The starting design was a 93-residue minibinder, built largely of β-strands and modelled against PilM from Burkholderiaceae. All structures and binding effects described here were predicted by computation, and none was measured at the bench.

Target sequence: MPLLIALLVFFAFAADYEGSVWIRLQNARVSQEANAMGDSMRVYRSYVQQYATTNRGYIGQVPDSVLPTWYVRPTTVGNYVSSGTAYVYNTAPPQGLVAAIATRSAYLATVGTNVNGRLVGPAIGPTSTQVTLPAQVPQGSVVITP

Starting binder: SIKSIRIIFNETGASLVYDLETGILTLDDKDLDIKDIKGKDVTIKKGTELLFINYDKATDSVVFAVEKPDSDNPDDLIFIMVPVSKLTIILEN

The two are predicted to dock like this:
Amino acid sequence: MPLLIALLVFFAFAADYEGSVWIRLQNARVSQEANAMGDSMRVYRSYVQQYATTNRGYIGQVPDSVLPTWYVRPTTVGNYVSSGTAYVYNTAPPQGLVAAIATRSAYLATVGTNVNGRLVGPAIGPTSTQVTLPAQVPQGSVVITP
Amino acid sequence: SIKSIRIIFNETGASLVYDLETGILTLDDKDLDIKDIKGKDVTIKKGTELLFINYDKATDSVVFAVEKPDSDNPDDLIFIMVPVSKLTIILEN
């Protein structure tokens, strides 16, 4: 009996220690709000765009049921899909979100703010082809487009 | 004060370093040979930035993502799920 109790205490301590470290890592990620949100949105877009590509006739919002169980969608993040194209948006973007997404994707991601149905941001430039957004993408949101 | 978190893969000795000031997670020292979440063999080159995505309590695993090295598509992510039992965590000044 005492040996079994000692083993249970050891495993509980080991689990608590590792959990505490992972909580600290999660808290550090939250303190980097724009980076954490941008990374989360890129993961979300990866899955939503994959669904859109596989289901080219789909129109509307891709439900959370197609996401892996380990992914937790931020409440301010949504999507709209039409004609094999996914738009991922954030209606309450933290400061610096556009820059975080652009730089962390090595400027491969097209990202900006929805200003009156147009995508405005550093990754698009005033001389590049204008990106027109569907009406279903909320006004003033930060948007990742194809 | 703590400035970074080092995550060591026990089987290979490869290390990730998460800089708490910048939020950048980088593969330090050497390449990482690992299976992705789909079971496919991948090699992550040293110096590559990874995304720390989540801790999954149900499987007691950490989820990382990395961009495919030969892709121009920002939606092409490789996901790595690693049980905590295969990792060693060090807090660094």
């Amino acid at each position: 009996m005492p040996l079994l109790i000692a083993l249970l205490v050891f495993f509980a301590f080991a689990a608590d220690y590792e959990g505490s470290v992972w909580i600290r890592l999660q808290n550090a990620r939250v303190s980097q709000e724009a980076n954490a949100m941008g990374d989360s949105m890129r993961v979300y877009r990866s899955y939503v765009q994959q669904y859109a590509t596989t289901n080219r006739g789909y129109i509307g919002q891709v439900p959370d049921s197609v996401l892996p169980t380990w992914y937790v969608r931020p409440t301010t993040v949504g999507n709209y899909v039409s004609s094999g194209t996914a738009y991922v948006y954030n209606t309450a973007p933290p400061q610096g979100l556009v820059a975080a997404i652009a730089t962390r994707s090595a400027y491969l991601a097209t990202v900006g703010t929805n200003v009156n149905g147009r995508l405005v941001g550093p990754a698009i430039g005033p001389t590049s082809t204008q990106v027109t957004l569907p009406a279903q993408v909320p006004q003033g949101s930060v948007v990742i487009t194809p | 004060s703590i400035k970074s978190i080092r995550i060591i893969f026990n089987e290979t000795g490869a290390s990730l370093v998460y800089d708490l000031e910048t939020g950048i997670l980088t593969l330090d020292d050497k390449d990482l040979d690992i299976k992705d979440i789909k079971g496919k063999d991948v090699t992550i080159k040293k110096g590559t930035e990874l995304l720390f995505i989540n801790y999954d309590k149900a499987t007691d695993s950490v989820v990382f993502a990395v961009e495919k090295p030969d892709s121009d598509n920002p939606d092409d992510l490789i996901f790595i799920m690693v049980p905590v039992s295969k990792l060693t965590i060090i807090l660094e000044n």

The binder laid its strands along a helical stretch of PilM. Its Ile53, Leu77 and Phe79 covered target Val43, and several side chains gathered around target Trp70 in a nearby loop. Binder Glu49, Glu67 and Asp75 formed salt bridges with target Arg104, Arg42 and Arg45, respectively. Farther along, binder Tyr18, Phe52, Val62 and Ile89 rested on the target segment from Val21 to Arg29.

## Design 1

Thr22→Asp + Ile89→Val was predicted to be damaging relative to the start. Binder Thr22, in a loop, had made a backbone hydrogen bond with target Asn35, while Ile89 on strand 9 lay against target Val21. The variant could not be placed reliably, so the cost of the added charge and that of the shorter side chain remained unresolved.

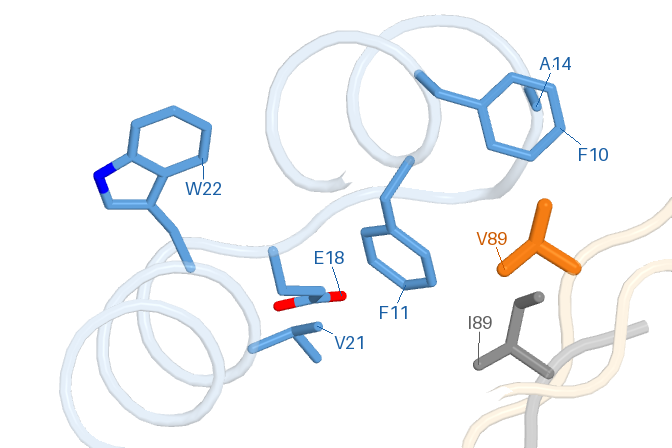
Ile89→Val near target Phe10, Val21 and Trp22, with the old side chain gray, the new one orange and target residues blue. In every panel, a dashed line is a polar contact in that particular model; the description keeps to bonds found in a majority of the models.

## Design 2

With Leu20→His + Val62→Leu + Ile89→Val, a much weaker binder was expected. The original residues had made nonpolar contacts with target Ala28, Trp22 and Val21, respectively. A polar histidine may have suited Ala28 poorly, but no dependable complex emerged to separate the three effects.

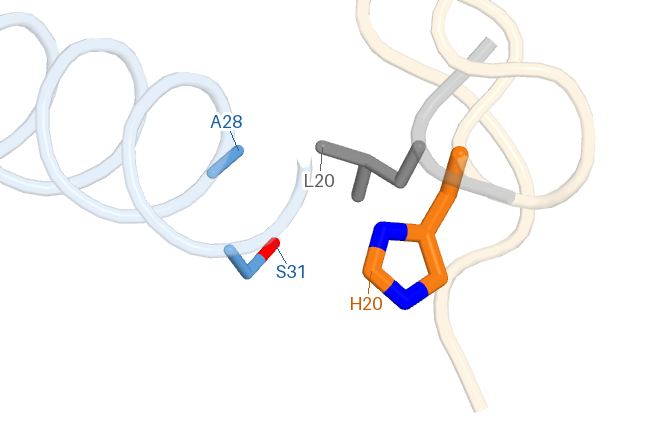
Leu20→His beside target Ala28 and Ser31, with the variant laid onto the earlier pose.

## Design 3

Tyr18→Phe + Val62→Leu was predicted to be severely damaging. Binder Tyr18 on strand 2 had leaned on target Leu25 and Ala28, and Val62 on strand 7 on target Trp22. Both substitutions were conservative, yet the binding mode became uncertain, and the old contacts offered no clear explanation.

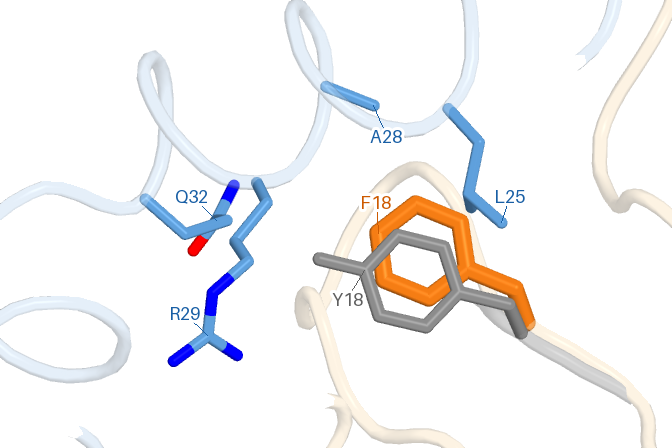
Tyr18→Phe among target Leu25, Ala28, Arg29 and Gln32, superposed on the earlier pose.

## Design 4

The prediction for Glu49→Val + Leu51→Val + Phe52→Tyr was a far weaker binder. Valine at binder position 49 could not keep the salt bridge to target Arg104. On strand 6, Leu51 had met target Asp39, and Phe52 target Leu25 and Arg29. Any of the changes could have contributed, and the variant had no trustworthy pose to inspect.

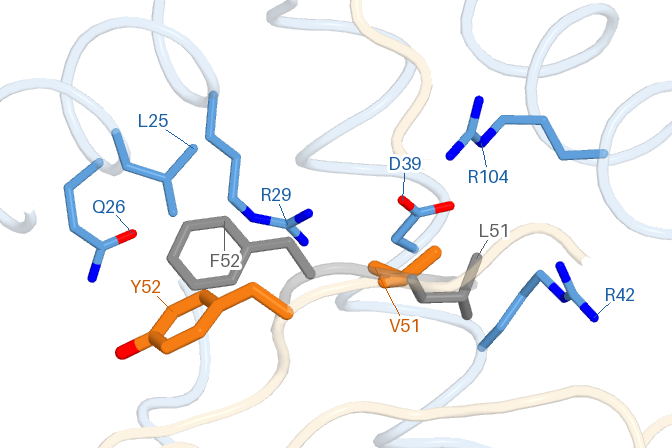
Phe52→Tyr and Leu51→Val on the earlier pose, with target Leu25, Arg29, Asp39 and Arg104.

## Design 5

Glu21→Lys + Val62→Phe + Phe79→Ile was predicted to be highly advantageous, and this design became the incumbent. On strand 8, binder Phe79 had spanned target Val43, Tyr47 and Trp70, whereas the smaller Ile79 kept only Trp70. Binder position 62 exchanged target Trp22 for Phe10 and Phe13, reasonable partners for an aromatic ring. Loop residue 21 lost its backbone hydrogen bond to target Gln32 and now only grazed that region.

The whole binder shifted. Its Ile5, Tyr18 and Phe52 let go of target Leu25, while Ile53 gained target Asp39 and Pro74 made a backbone hydrogen bond with target Arg42. Better seating on this helix may explain the gain, though no single mutation could be credited.

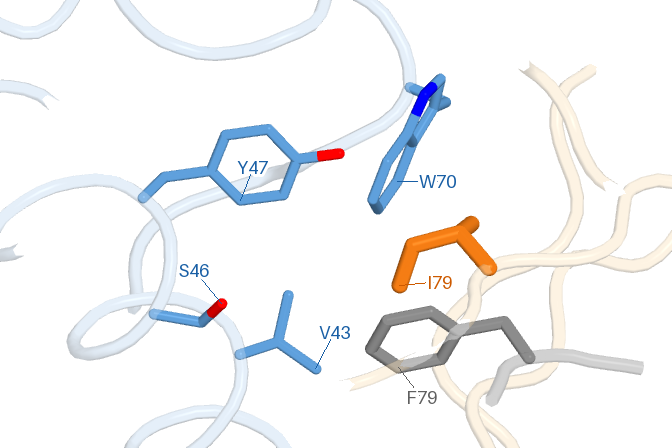
Phe79→Ile with target Val43, Ser46, Tyr47 and Trp70.

## Design 6

Ile80→Leu was predicted to be tolerated, with no real change, so the incumbent stayed. Neither side chain held a lasting contact with PilM. Neighbours along a strand point to opposite faces, so with binder Ile79 facing the target, residue 80 probably faced away.

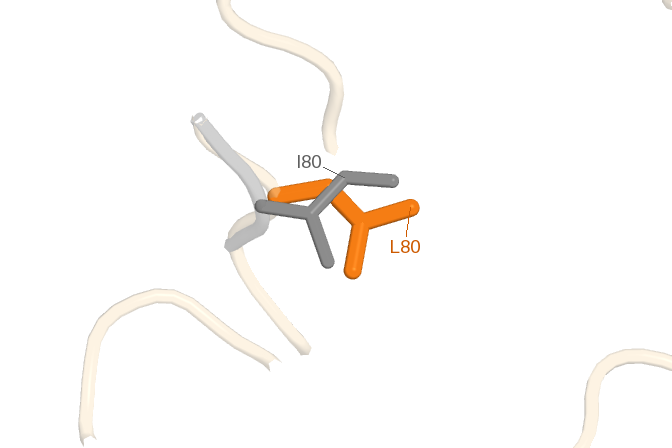
Ile80→Leu, with no target residue near enough to draw.

## Design 7

A much weaker binder was expected from Glu49→Arg + Glu67→Asp. Binder Asp67 on strand 7 still formed the salt bridge to target Arg42. In the loop, however, Arg49 put a positive charge beside target Arg104, where glutamate had paired with it. That repulsion was the more obvious suspect, although the shorter acid may also have mattered, and binder Pro74 lost its hydrogen bond to target Arg42.

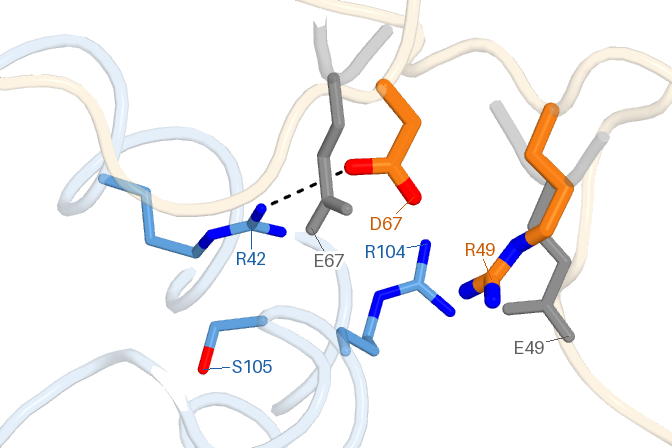
Glu67→Asp and Glu49→Arg with target Arg42, Arg104 and Ser105.

## Design 8

On its own, Glu67→Asn was predicted to be severely damaging. The neutral amide hydrogen-bonded to target Arg42 and to the backbone of target Arg104, but the salt bridge was gone. The binder moved, and its Ile53 came off target Val43 and Trp70. Hydrogen bonds were apparently a poor substitute for a negative charge here.

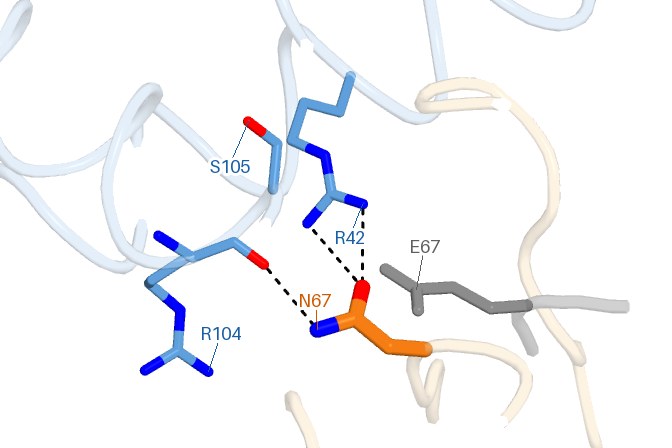
Glu67→Asn beside target Arg42, Arg104 and Ser105.

## Design 9

Asp60→Glu gave what was expected to be a stronger binder, and it took over as the incumbent. Binder Asp60 on strand 7 had only brushed target Phe13, and the longer glutamate found no stable partner. The contacts did not account for the improvement.

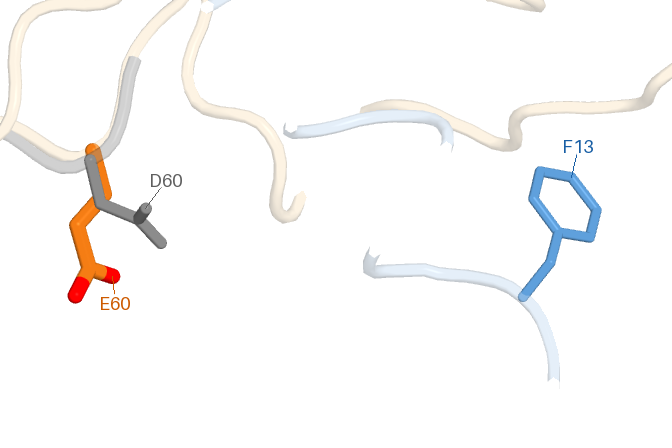
Asp60→Glu near target Phe13.

## Design 10

Tyr18→Pro + Leu77→Gln was predicted to be very damaging, and it left no reliable pose. Binder Tyr18 had by now only skimmed target Gln32, but proline lacks a backbone NH and may have disrupted strand 2. Leu77 on strand 8 had packed against target Arg42 and Val43, where a polar amide would probably cover the valine less well.

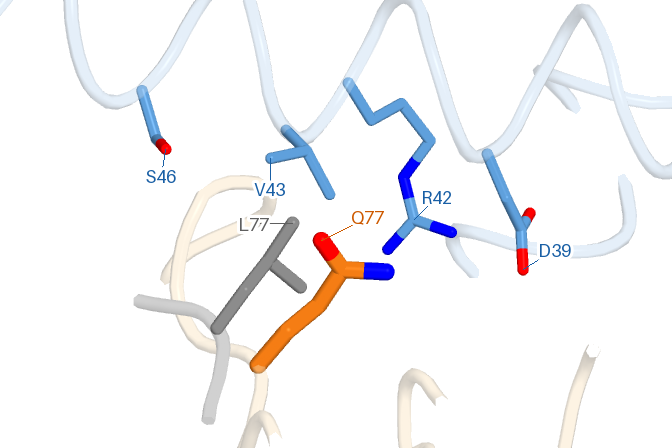
Leu77→Gln with target Asp39, Arg42, Val43 and Ser46.

## Design 11

For Ile79→Phe + Leu91→Phe, the expectation was a far weaker binder. Binder Ile79 had sat on target Trp70, while Leu91 on strand 9 had scarcely reached target Val9 and Val21. No convincing complex was obtained. The result was consistent with a preference for the smaller residue at 79, but the second phenylalanine prevented a clean test.

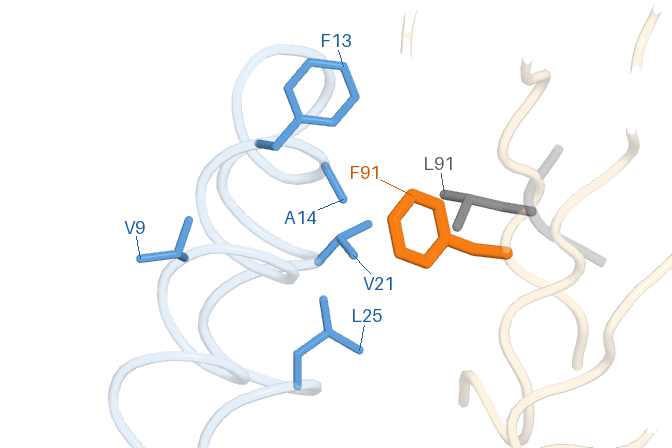
Leu91→Phe with target Val9, Phe13, Val21 and Leu25.

## Design 12

Leu51→His + Asp75→Thr was predicted to be strongly damaging. Binder His51 stayed against target Asp39 and added hydrogen bonds to it and to Arg104. In the binder loop, Thr75 kept the backbone hydrogen bond to target Ser46 but gave up the salt bridge to Arg45, and neighbouring Pro74 lost its bond to target Arg42. Those losses plausibly outweighed the new bonds, though histidine may have carried its own cost.

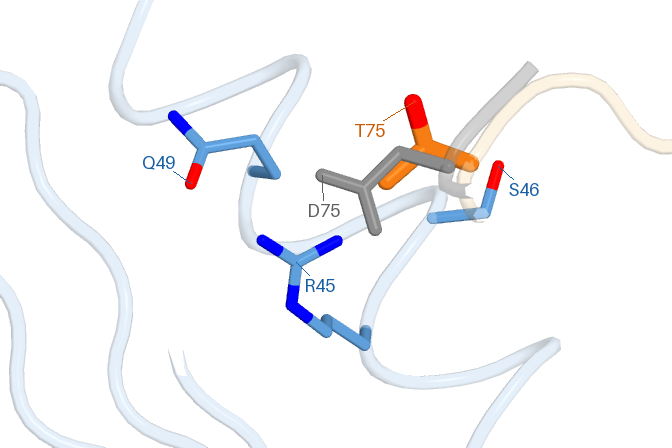
Asp75→Thr beside target Arg45, Ser46 and Gln49.

## Design 13

Gly23→Ile + Ile53→Phe was expected to make a much weaker binder. Binder Gly23 on strand 3 had lain just within reach of target Gln32, whereas Ile53 was nestled among target Asp39, Val43 and Tyr71. A ring may have overfilled that site, or the binder may have needed glycine's flexibility. The modelled placement was too uncertain to decide.

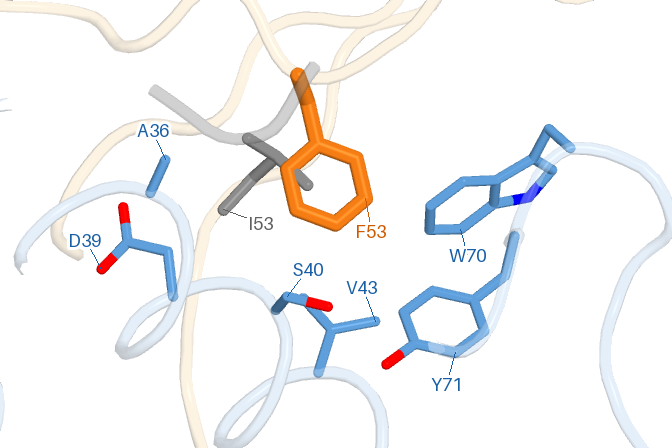
Ile53→Phe among target Asp39, Val43, Trp70 and Tyr71.

## Design 14

Leu51→Met + Glu60→Asp was predicted to be advantageous, and both mutations were carried forward. Binder Met51 lay against target Asp39 as leucine had, though in a shifted pose, and residue 60 remained without a steady partner. Restoring Asp60 meant that this incumbent differed from design 5 only by Met51, which pointed to methionine as the useful change. Its flexible, unbranched chain may have fitted the helix surface more easily.

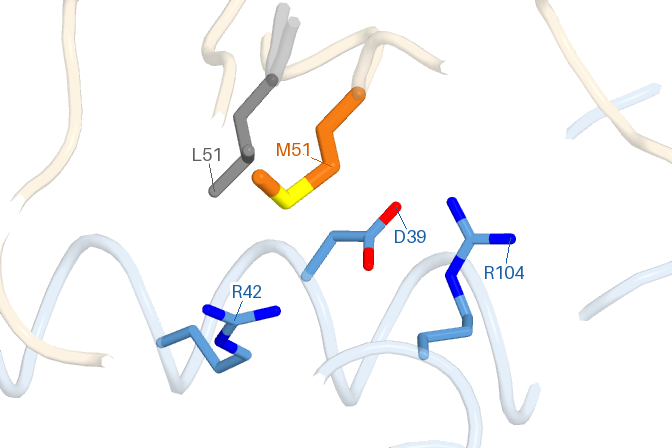
Leu51→Met with target Asp39, Arg42 and Arg104.

## Design 15

Two loop mutations, Thr22→Lys + Asp72→Tyr, were predicted to be tolerated but brought no gain and were not kept. Binder residue 22 remained at the fringe of target Asn35, and Tyr72 made only glancing contact with target Leu108, on which aspartate had rested. Although the pose moved, neither side chain seemed critical.

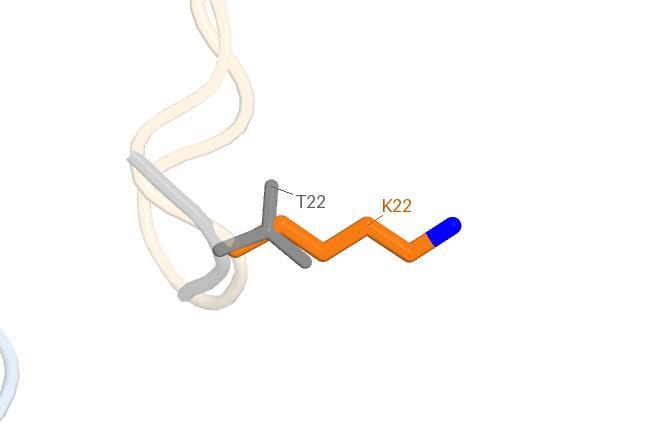
Thr22→Lys, with the old binder laid onto the new pose and no target residue close enough to draw.

## Design 16

Glu67→Ser + Asp72→Val + Leu77→Gln was predicted to be highly damaging. Binder Ser67 hardly reached target Arg42, and Gln77 traded packing on target Val43 for a hydrogen bond to Ser46. As the binder shifted, its residue 72 moved from target Leu108 to Arg45 and Gln49. New contacts from the binder's N-terminus apparently did not compensate, and the lost charge at 67 echoed design 8.

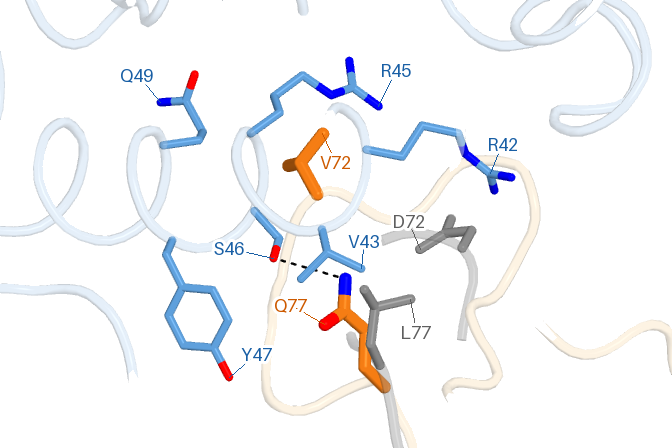
Leu77→Gln and Asp72→Val near target Val43, Arg45, Ser46 and Gln49, with the old binder laid onto the new pose.

## Design 17

A weaker binder was expected from Leu77→Val. The shorter side chain no longer packed against target Val43 and merely grazed Ser46. The pose changed, and binder Pro74 again lost its hydrogen bond to target Arg42. This suggested that position 77 needed reach as well as nonpolar character.

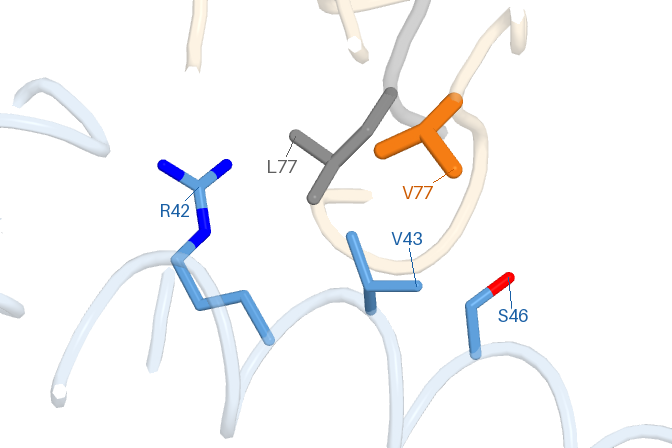
Leu77→Val beside target Arg42, Val43 and Ser46.

## Design 18

Tyr55→Trp was predicted to be tolerated and essentially neutral, leaving the incumbent in place. Binder Tyr55 on strand 6 had no persistent contact, while the larger indole reached target Ala6 and Val9. The extra packing near the target's N-terminus brought no evident benefit.

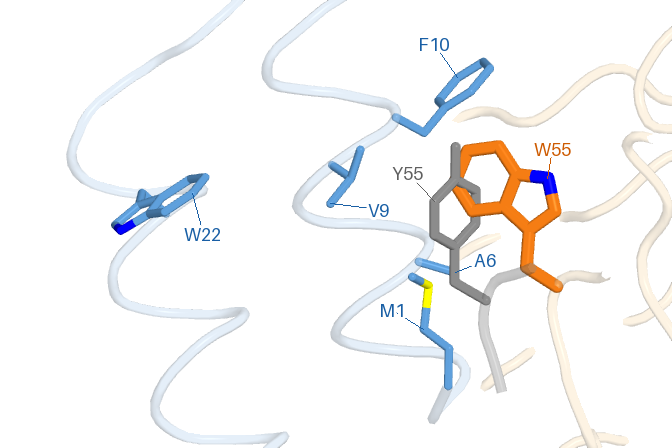
Tyr55→Trp with target Ala6, Val9, Phe10 and Trp22.

## The resulting binder

The best overall was design 14, expected to be a far stronger binder than the start, with a confidently modelled interface. It carried Glu21→Lys + Leu51→Met + Val62→Phe + Phe79→Ile.

Final binder: SIKSIRIIFNETGASLVYDLKTGILTLDDKDLDIKDIKGKDVTIKKGTELMFINYDKATDSFVFAVEKPDSDNPDDLIIIMVPVSKLTIILEN

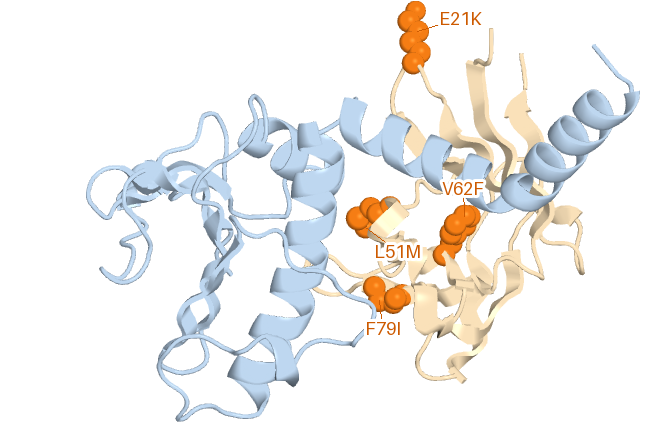
The final complex, with the target pale blue, the binder pale orange and side chains that differ from the start as orange spheres.

The predictions favored a mostly aliphatic surface over the target's Asp39, Val43 and Trp70. Binder Ile37, Asp56, Val63, Ile79 and Met81 surrounded the tryptophan, and Asn54 hydrogen-bonded to its backbone. Against the helix, the preferred binder residues were a flexible methionine at 51, isoleucine at 53 and a leucine at 77 long enough to reach target Val43. Phenylalanine at 53 or 79 and glutamine at 77 fared badly, although each was tested only alongside other mutations.

Around that core, the predictions favored acids facing the target's arginines. The clearest case was binder Glu67 with target Arg42, with less direct support for binder Asp75 with Arg45 and for avoiding a positive charge at binder position 49, near target Arg104. The backbone hydrogen bonds from binder Pro74 and Asp75 to target Arg42 and Ser46 also looked worth preserving. Extra peripheral contacts offered little, and designs that exchanged a salt bridge or core packing for new hydrogen bonds were expected to be weaker binders.